Student: How does a binder grip a row of strands where greasy and aromatic side chains lie among polar and acidic ones? That is the problem posed by this site on an FxLYD domain-containing protein from Escherichia coli.

The target sequence is: ALAVGNSQIALSNLHVENTPSGTKAIVGYTENKSNSVVKNAYVKFNLLKDGVVIGQTIDTASNLEPGQKWKIQAFINTFNGSPDSFCTRPP

The starting nanobody is: QVQLVESGGGLVQAGGSLRLSCAASGIISDILAWAWYRQDPGKQRALVARIWLYDMKDYDDSVKGRFTISRDNAKNTVHLQMNSLKPEDTAVYYCNALDKVTKKEYWGQGTQVTVSS

In silico complex, binder last:
């Protein structure tokens, strides 16, 4: 799934990892594909279990220069149960 | 050292309202998310409400429409407006903050909310 917080931000290599603290996170990379600074780059995700949204998460970066990449880490904490999938959420 | 301090808990009759507040002190850059958790005796803490940067909010189904979470980024505070309180809302409520840069979580010491019938 592709996540876009701004129409000129590209995402790649999205996957779930365990963090050193034991909390899971969606990890991947953002890239500013535009020729101008993106002041607030962000990505939003829906967290799903059996096709039902059970939570949301987000990560952000500020002042992302043209062509600059930023590694995202969107922590997974949900109200009910552990999600089994995620998808991008428009801004 | 970052510390979170809760206030606003107490005893209230069913149908009443309380406003919980939490403030961060110390050196902290930006808070990605604030949350309120509750803990019942003998149970693990359960997420009640969370507010992210850019005003994205999540609520446990049992409190939707009754509780409202809000944040003041300039003051590094979070609030939980608790309306139409029920005896089932009785618990210790904990403030939680997630640092945007370090991804460290900080916890308050908790505030008791007791709702009598």
């Amino acid at each position: 799934a592709l996540a876009v917080g701004n129409s000129q931000i590209a995402l790649s290599n999205l996957h779930v990892e365990n963090t050193p603290s034991g909390t899971k996170a969606i990890v991947g990379y953002t890239e500013n594909k535009s020729n101008s600074v993106v002041k607030n780059a962000y990505v939003k995700f829906n967290l799903l279990k059996d096709g039902v949204v059970i939570g949301q998460t987000i990560d952000t970066a500020s002042n992302l220069e043209p062509g600059q990449k930023w590694k995202i880490q969107a922590f997974i904490n949900t109200f009910n149960g552990s999600p089994d999938s995620f998808c991008t959420r428009p801004p | 050292q970052v510390q979170l301090v809760e206030s606003g808990g107490g005893l209230v009759q069913a149908g009443g309202s309380l406003r919980l507040s939490c403030a961060a002190s110390g050196i902290i850059s930006d808070i990605l998310a604030w949350a309120w958790y509750r803990q019942d005796p003998g149970k693990q803490r359960a997420l009640v409400a969370r507010i992210w940067l850019y005003d994205m909010k999540d609520y446990d189904d049992s409190v939707k429409g009754r509780f409202t979470i809000s944040r003041d980024n300039a003051k590094n505070t979070v609030h939980l407006q608790m309306n139409s309180l029920k005896p089932e809302d009785t618990a210790v409520y904990y403030c939680n903050a997630l640092d945007k840069v370090t991804k460290k979580e900080y916890w308050g010491q908790g505030t008791q909310v007791t709702v009598s019938s």

Tutor: It has to cover the nonpolar surface without stranding the polar groups. Numbering each chain sequentially, the site includes target Y42, Q56 to T60, Q73 and F75 on strands, and N77 and F79 in a loop. All structures and binding effects here come from computer prediction, with nothing measured in a laboratory. The baseline is the best design so far.

Student: Tell me plainly whether K57P helps or harms binding.

Tutor: It helps, by prediction, and joins the baseline. Lysine and proline both just graze target Q56, so contacts do not explain the gain. Proline restricts the backbone and may steady CDR2.

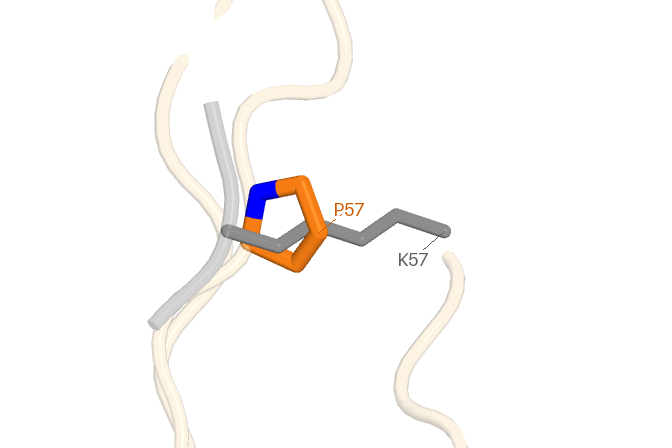
K57P has no target residue close enough to draw; close-ups show old side chains gray, new ones orange and target residues blue. Here and below, any dashes link polar atoms that lie close in one sampled model; the text counts only contacts that most of the models share.

Student: Does the L32K/Y54L/Y59F variant hold onto the target as well as before?

Tutor: No, its predicted hold is far weaker, with no reliable pose. In the baseline, binder L32 in CDR1 skims target I58, D59 and T60, while in CDR2, Y54 rests on target Y42 and Y59 brushes target F79. Any of the three substitutions could be responsible.

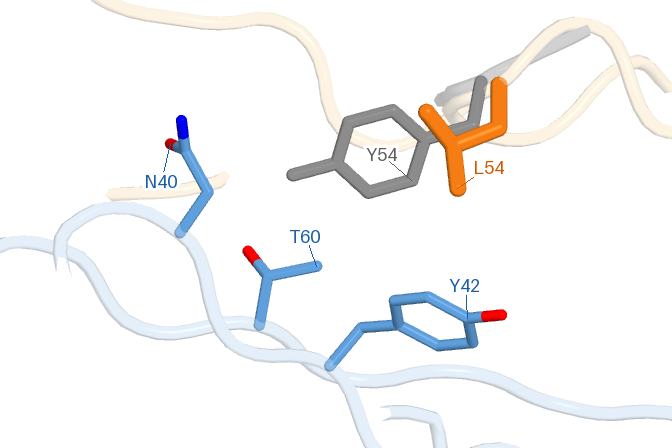
Y54L, laid onto the earlier pose, with target N40, Y42 and T60.

Student: Would you expect L32D/Y59E to help engagement?

Tutor: No, it should hinder it greatly, and no convincing complex emerges. Two acids replace side chains bordering nonpolar surface. Aspartate at binder position 32 might also repel target D59.

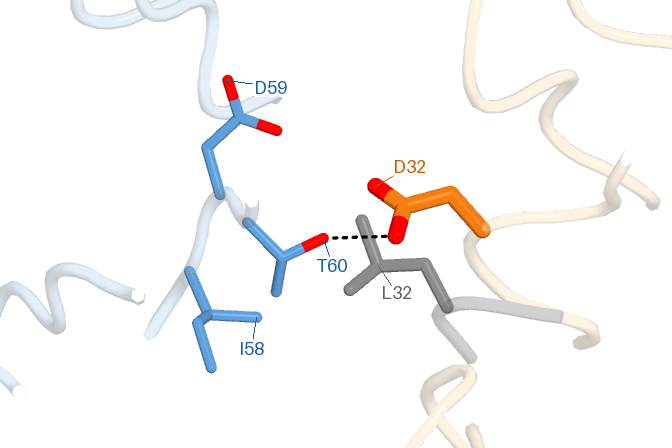
L32D with target I58, D59 and T60.

Student: Does W52V/Y54M bind less or more avidly than the baseline?

Tutor: Far less avidly in the prediction, which finds no dependable placement. Binder W52 in CDR2 lies across target Q56, T57 and I58. Valine probably cannot cover that stretch as a broad indole ring does, though binder Y54 loses its ring at the same time.

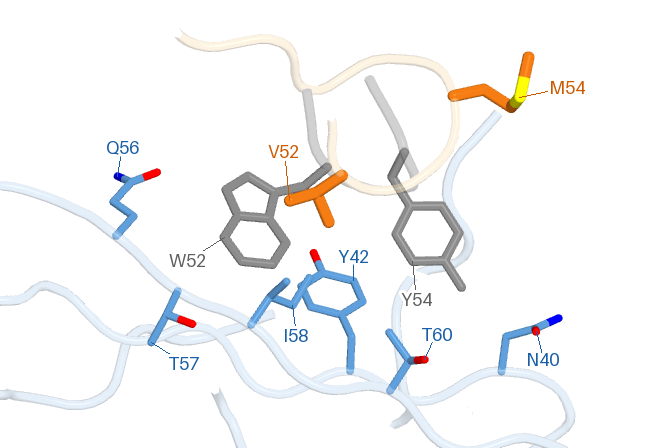
W52V/Y54M with target Y42, Q56, T57, I58 and neighbors.

Student: If the binder carried Y54T/D58F/K103Y, would binding get stronger?

Tutor: No, it is predicted to weaken sharply, leaving the pose uncertain. Binder D58 in CDR2 normally hydrogen-bonds to target Q56, and K103 in CDR3 forms a salt bridge with target D59. The new rings cannot supply those charges, a plausible cost alongside the smaller side chain at binder position 54.

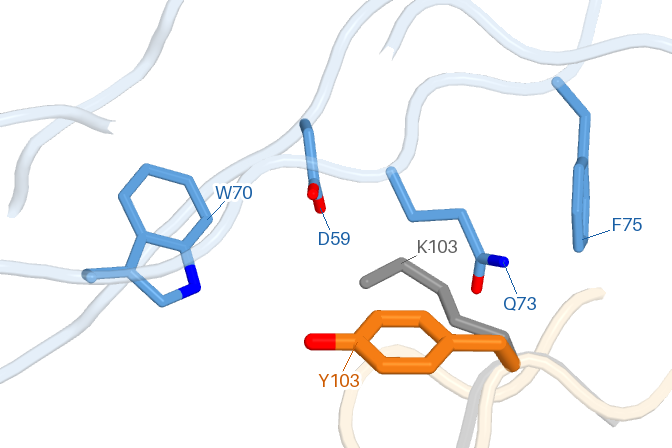
K103Y, laid onto the earlier pose, with target D59, W70, Q73 and F75.

Student: Does M56I/E105Q help or harm?

Tutor: It helps predicted binding, and both substitutions carry forward. Binder I56 in CDR2 touches target Y42 and I58 just as methionine does, perhaps with less flexibility to lose. Binder Q105 in CDR3 drops a charge and grazes target F75, where glutamate has no lasting contact. Either could account for the gain.

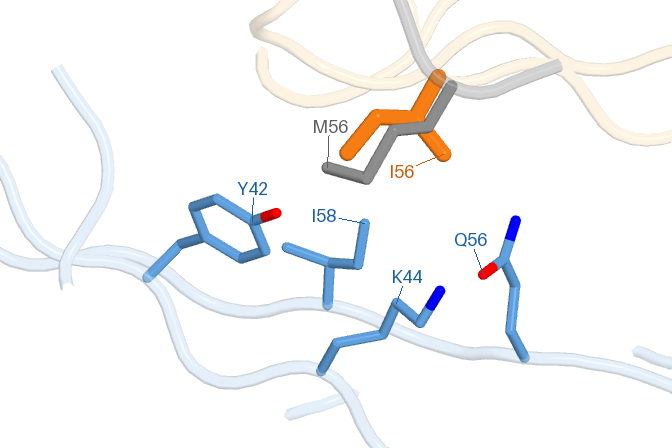
M56I with target Y42, K44, Q56 and I58.

Student: Does L32F/L98P hold on as well as the baseline?

Tutor: No, its computed hold is much poorer, without a trustworthy pose. Binder L98 in CDR3 normally leans against target F75. Proline shortens that side chain and removes a backbone hydrogen-bond donor, while phenylalanine at binder position 32 may crowd the target strand.

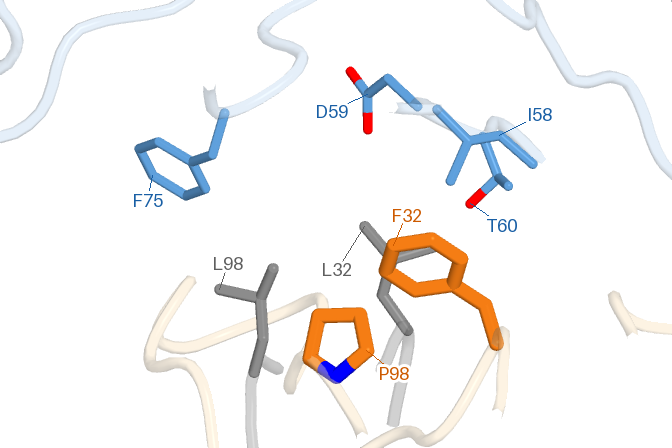
L32F/L98P with target I58, D59, T60 and F75.

Student: Would you expect I56M/P57K to help?

Tutor: No, it should hinder engagement. The restored methionine keeps target I58 but misses Y42, lysine still only grazes target Q56, and binder R50 loses a hydrogen bond to that glutamine's backbone. This fits a preference for a stiffer CDR2, and suggests Q105 alone cannot sustain the earlier gains.

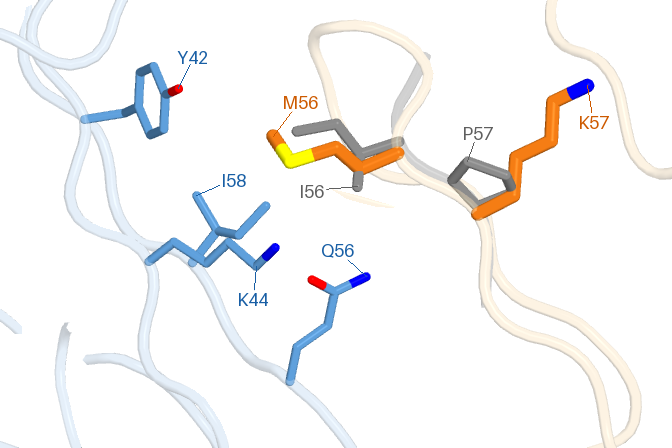
I56M/P57K with target Y42, K44, Q56 and I58.

Student: Is Y54F/P57H/K103L a less or more avid binder?

Tutor: Less avid, as modelled, and the pose shifts. Binder F54 keeps target Y42, trading L2 for N40 and T60, while H57 has no steady contact. Binder L103 lies against target Q73 and F75, leaving the salt bridge with target D59 to binder K100. Meanwhile binder Y37 replaces L47 on target F79, and binder R50 and D58 lose hydrogen bonds to target N77 and Q56. The new contacts apparently fail to repay these losses.

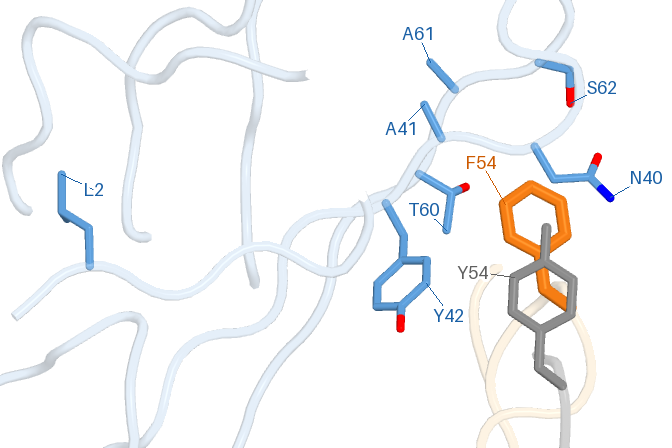
Y54F with target L2, N40, Y42, T60 and neighbors.

Student: Would L32I/I56Y/K103R strengthen binding?

Tutor: No, predicted binding falls steeply, and no pose is convincing. Arginine keeps the charge facing target D59 but changes its shape, isoleucine branches closer to the backbone than leucine, and tyrosine adds bulk beside target Y42 and I58. Similar chemistry may not mean a similar fit, but the culprit is unclear.

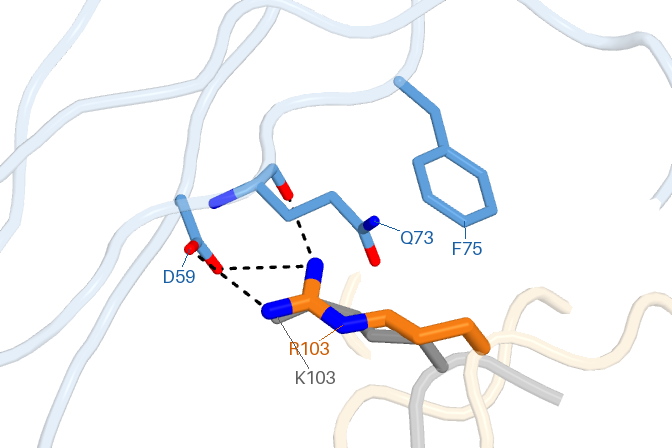
K103R with target D59, Q73 and F75.

Student: Plainly, does Y54W/P57V/K103D help or harm?

Tutor: It harms predicted binding badly, with no reliable arrangement. Aspartate replaces the partner of target D59 with a like charge, so repulsion is a reasonable suspicion. The binder also loses its proline and gains a larger ring near target L2 and Y42.

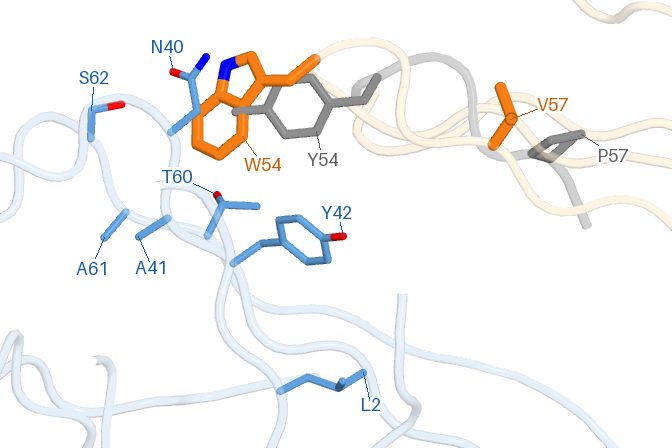
Y54W/P57V with target L2, N40, Y42, T60 and neighbors.

Student: Does Y54V hold on as well as before?

Tutor: Yes, about as well in the prediction, so the baseline stays. Valine gives up target L2 but still meets Y42, and binder L32 settles against target T60. The tyrosine's ring and hydroxyl therefore seem dispensable.

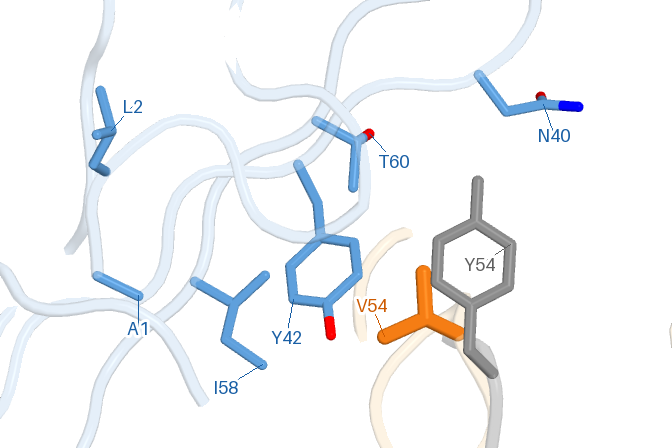
Y54V with target L2, Y42, I58, T60 and neighbors.

Student: Should L32E/Y54R help engagement?

Tutor: No, it should hinder it severely, and the pose becomes doubtful. Both substitutions put charges where uncharged side chains border the target. Shedding their water may be costly, and the glutamate could lie near target D59.

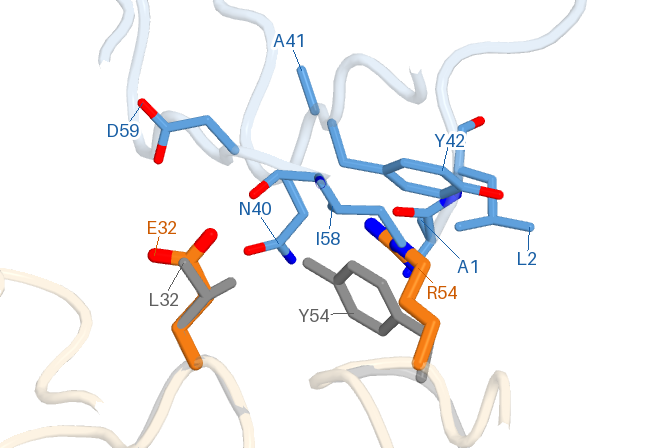
L32E/Y54R, laid onto the earlier pose, with target Y42, I58, D59 and neighbors.

Student: Does L53D/Y54N bind less or more avidly?

Tutor: Far less avidly by prediction, again without a credible pose. Binder L53 in CDR2 only skims target T60, so its direct contact explains little. Two small polar residues may unsettle the loop or cover target Y42 poorly.

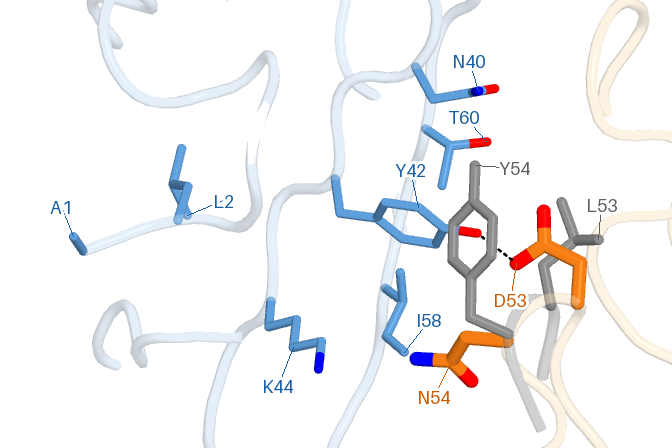
L53D/Y54N with target L2, Y42, I58, T60 and neighbors.

Student: With Y54V/D55G/Y59F, would binding get stronger?

Tutor: Yes, it is predicted to, and all three enter the baseline. Binder V54 meets target Y42 and I58 instead of L2 and Y42, and binder K103 gains a hydrogen bond to the backbone of target Q73. Binder position 55 still has no steady contact, and F59 brushes target F79 as tyrosine does. Since Y54V alone is neutral, the other substitutions or the combination probably matter; glycine may ease the CDR2 turn.

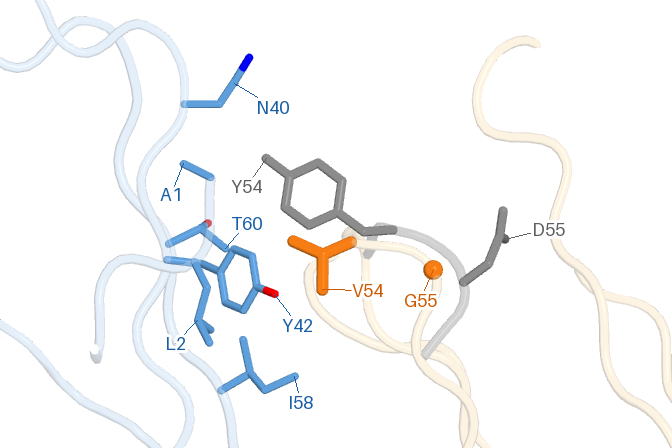
Y54V/D55G with target L2, Y42, I58, T60 and neighbors.

Student: Does I56V/F59Y/K103A help or harm?

Tutor: It does large harm in the prediction. Binder V56 still meets target I58, and Y59 still grazes target F79. Binder A103 touches target F75 but loses the bonds to D59 and Q73. Binder K100 leaves target S62 for D59 and the T60 backbone, yet that replacement salt bridge appears insufficient.

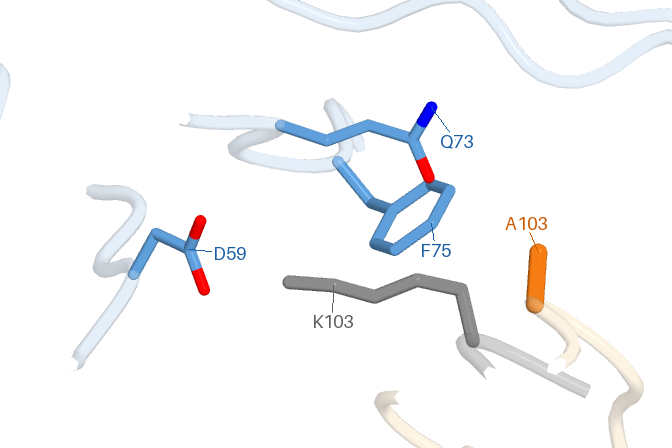
K103A with target D59, Q73 and F75.

Student: Does L32Q/I56V/K103N keep the baseline's hold?

Tutor: No, the modelled hold is far weaker, although binder Q32 gains hydrogen bonds to target D59 and the I58 backbone. Binder N103 keeps target F75 but loses D59 and Q73, and binder D58 loses its bond to target Q56. Neutral hydrogen bonds may not replace a salt bridge. However, this variant and the previous one share I56V, which could contribute despite retaining target I58.

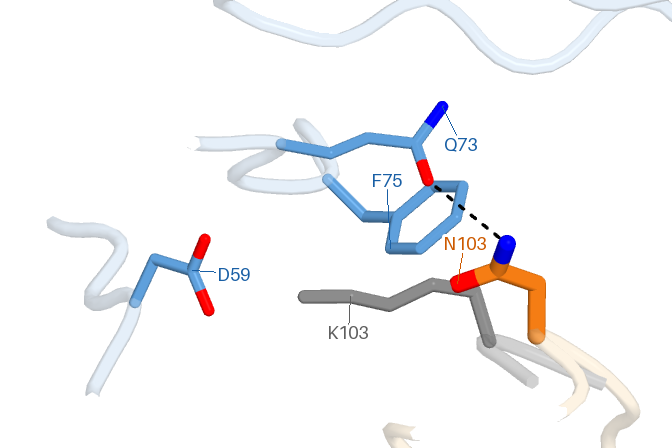
K103N with target D59, Q73 and F75.

Student: Would you expect P57N/D58L/Q105S to help?

Tutor: No, it should hinder engagement greatly, with no dependable pose. Leucine might suit target F79 but cannot reproduce the hydrogen bond from binder D58 to target Q56. The proline's rigidity also goes, and serine replaces a glutamine that skims target T23 and F75.

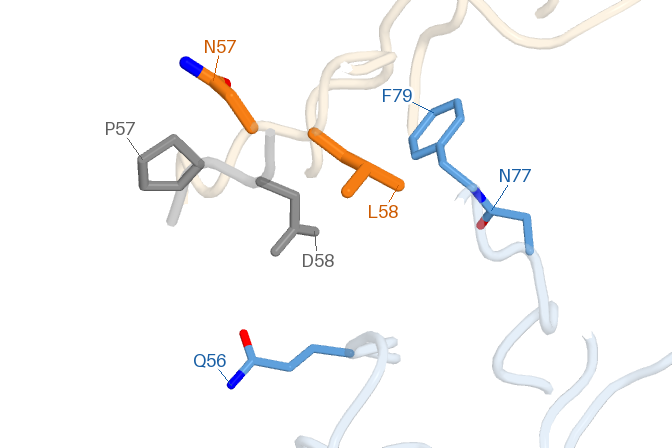
P57N/D58L with target Q56, N77 and F79.

Student: Does D30P/A33E/K100S bind less or more avidly?

Tutor: More avidly, as predicted, and it becomes the baseline. Binder positions 30 and 33 in CDR1 have no steady target contact before or after. Binder S100 in CDR3 grazes target T60, giving up lysine's bond to S62. Binder L32 now rests on target T60, while K103 loses its bond to target Q73. The contacts hardly explain the gain, though a better-organized CDR1 might.

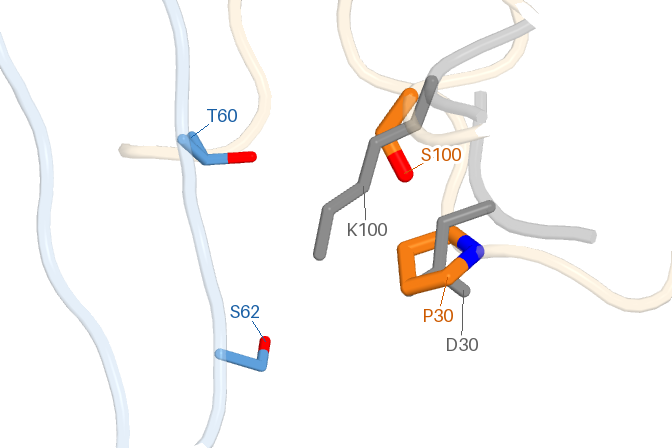
D30P/K100S with target T60 and S62.

Student: Which design comes out best overall?

Tutor: That one, with D30P/A33E/Y54V/D55G/M56I/K57P/Y59F/K100S/E105Q. Its predicted binding is far better than the start's, and its interface is modelled with confidence.

Its sequence is: QVQLVESGGGLVQAGGSLRLSCAASGIISPILEWAWYRQDPGKQRALVARIWLVGIPDFDDSVKGRFTISRDNAKNTVHLQMNSLKPEDTAVYYCNALDSVTKKQYWGQGTQVTVSS

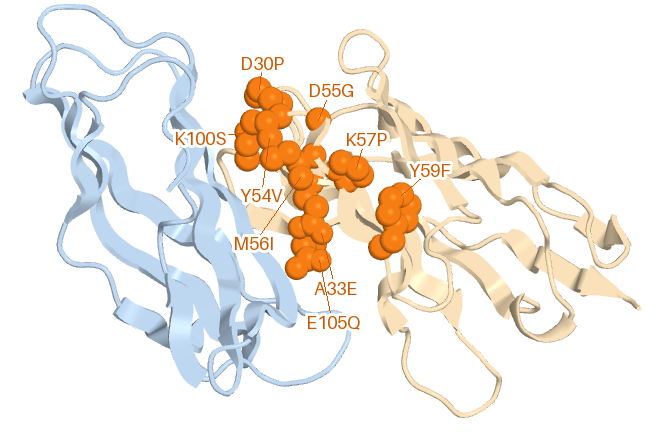
The whole final complex, with the target pale blue, the binder pale orange and side chains that differ from the start as orange spheres.

Student: What does this target want from a binder?

Tutor: The predictions favor nonpolar cover along the strands: binder W52 over target T57 and I58, compact V54 and I56 against target Y42 and I58 respectively, L32 on target D59 and T60, and L98 on target F75. Binder L47, D58 and D60 surround target F79. Proline at binder position 57, the only gain isolated to one substitution, suggests that loop shape matters too.

They also favor a few well-placed polar groups. Binder K103 pairs with target D59 while lying against Q73 and F75, binder R50 bonds to the backbone of target Q56 and N77, and binder Y37 bonds to target N77.

They disfavor variants that replace binder L32, W52, D58, L98 or K103, especially with acids near target D59, and those with charged or small polar residues at binder positions 53 and 54. Those substitutions all come in combinations, so each individual cost remains an inference.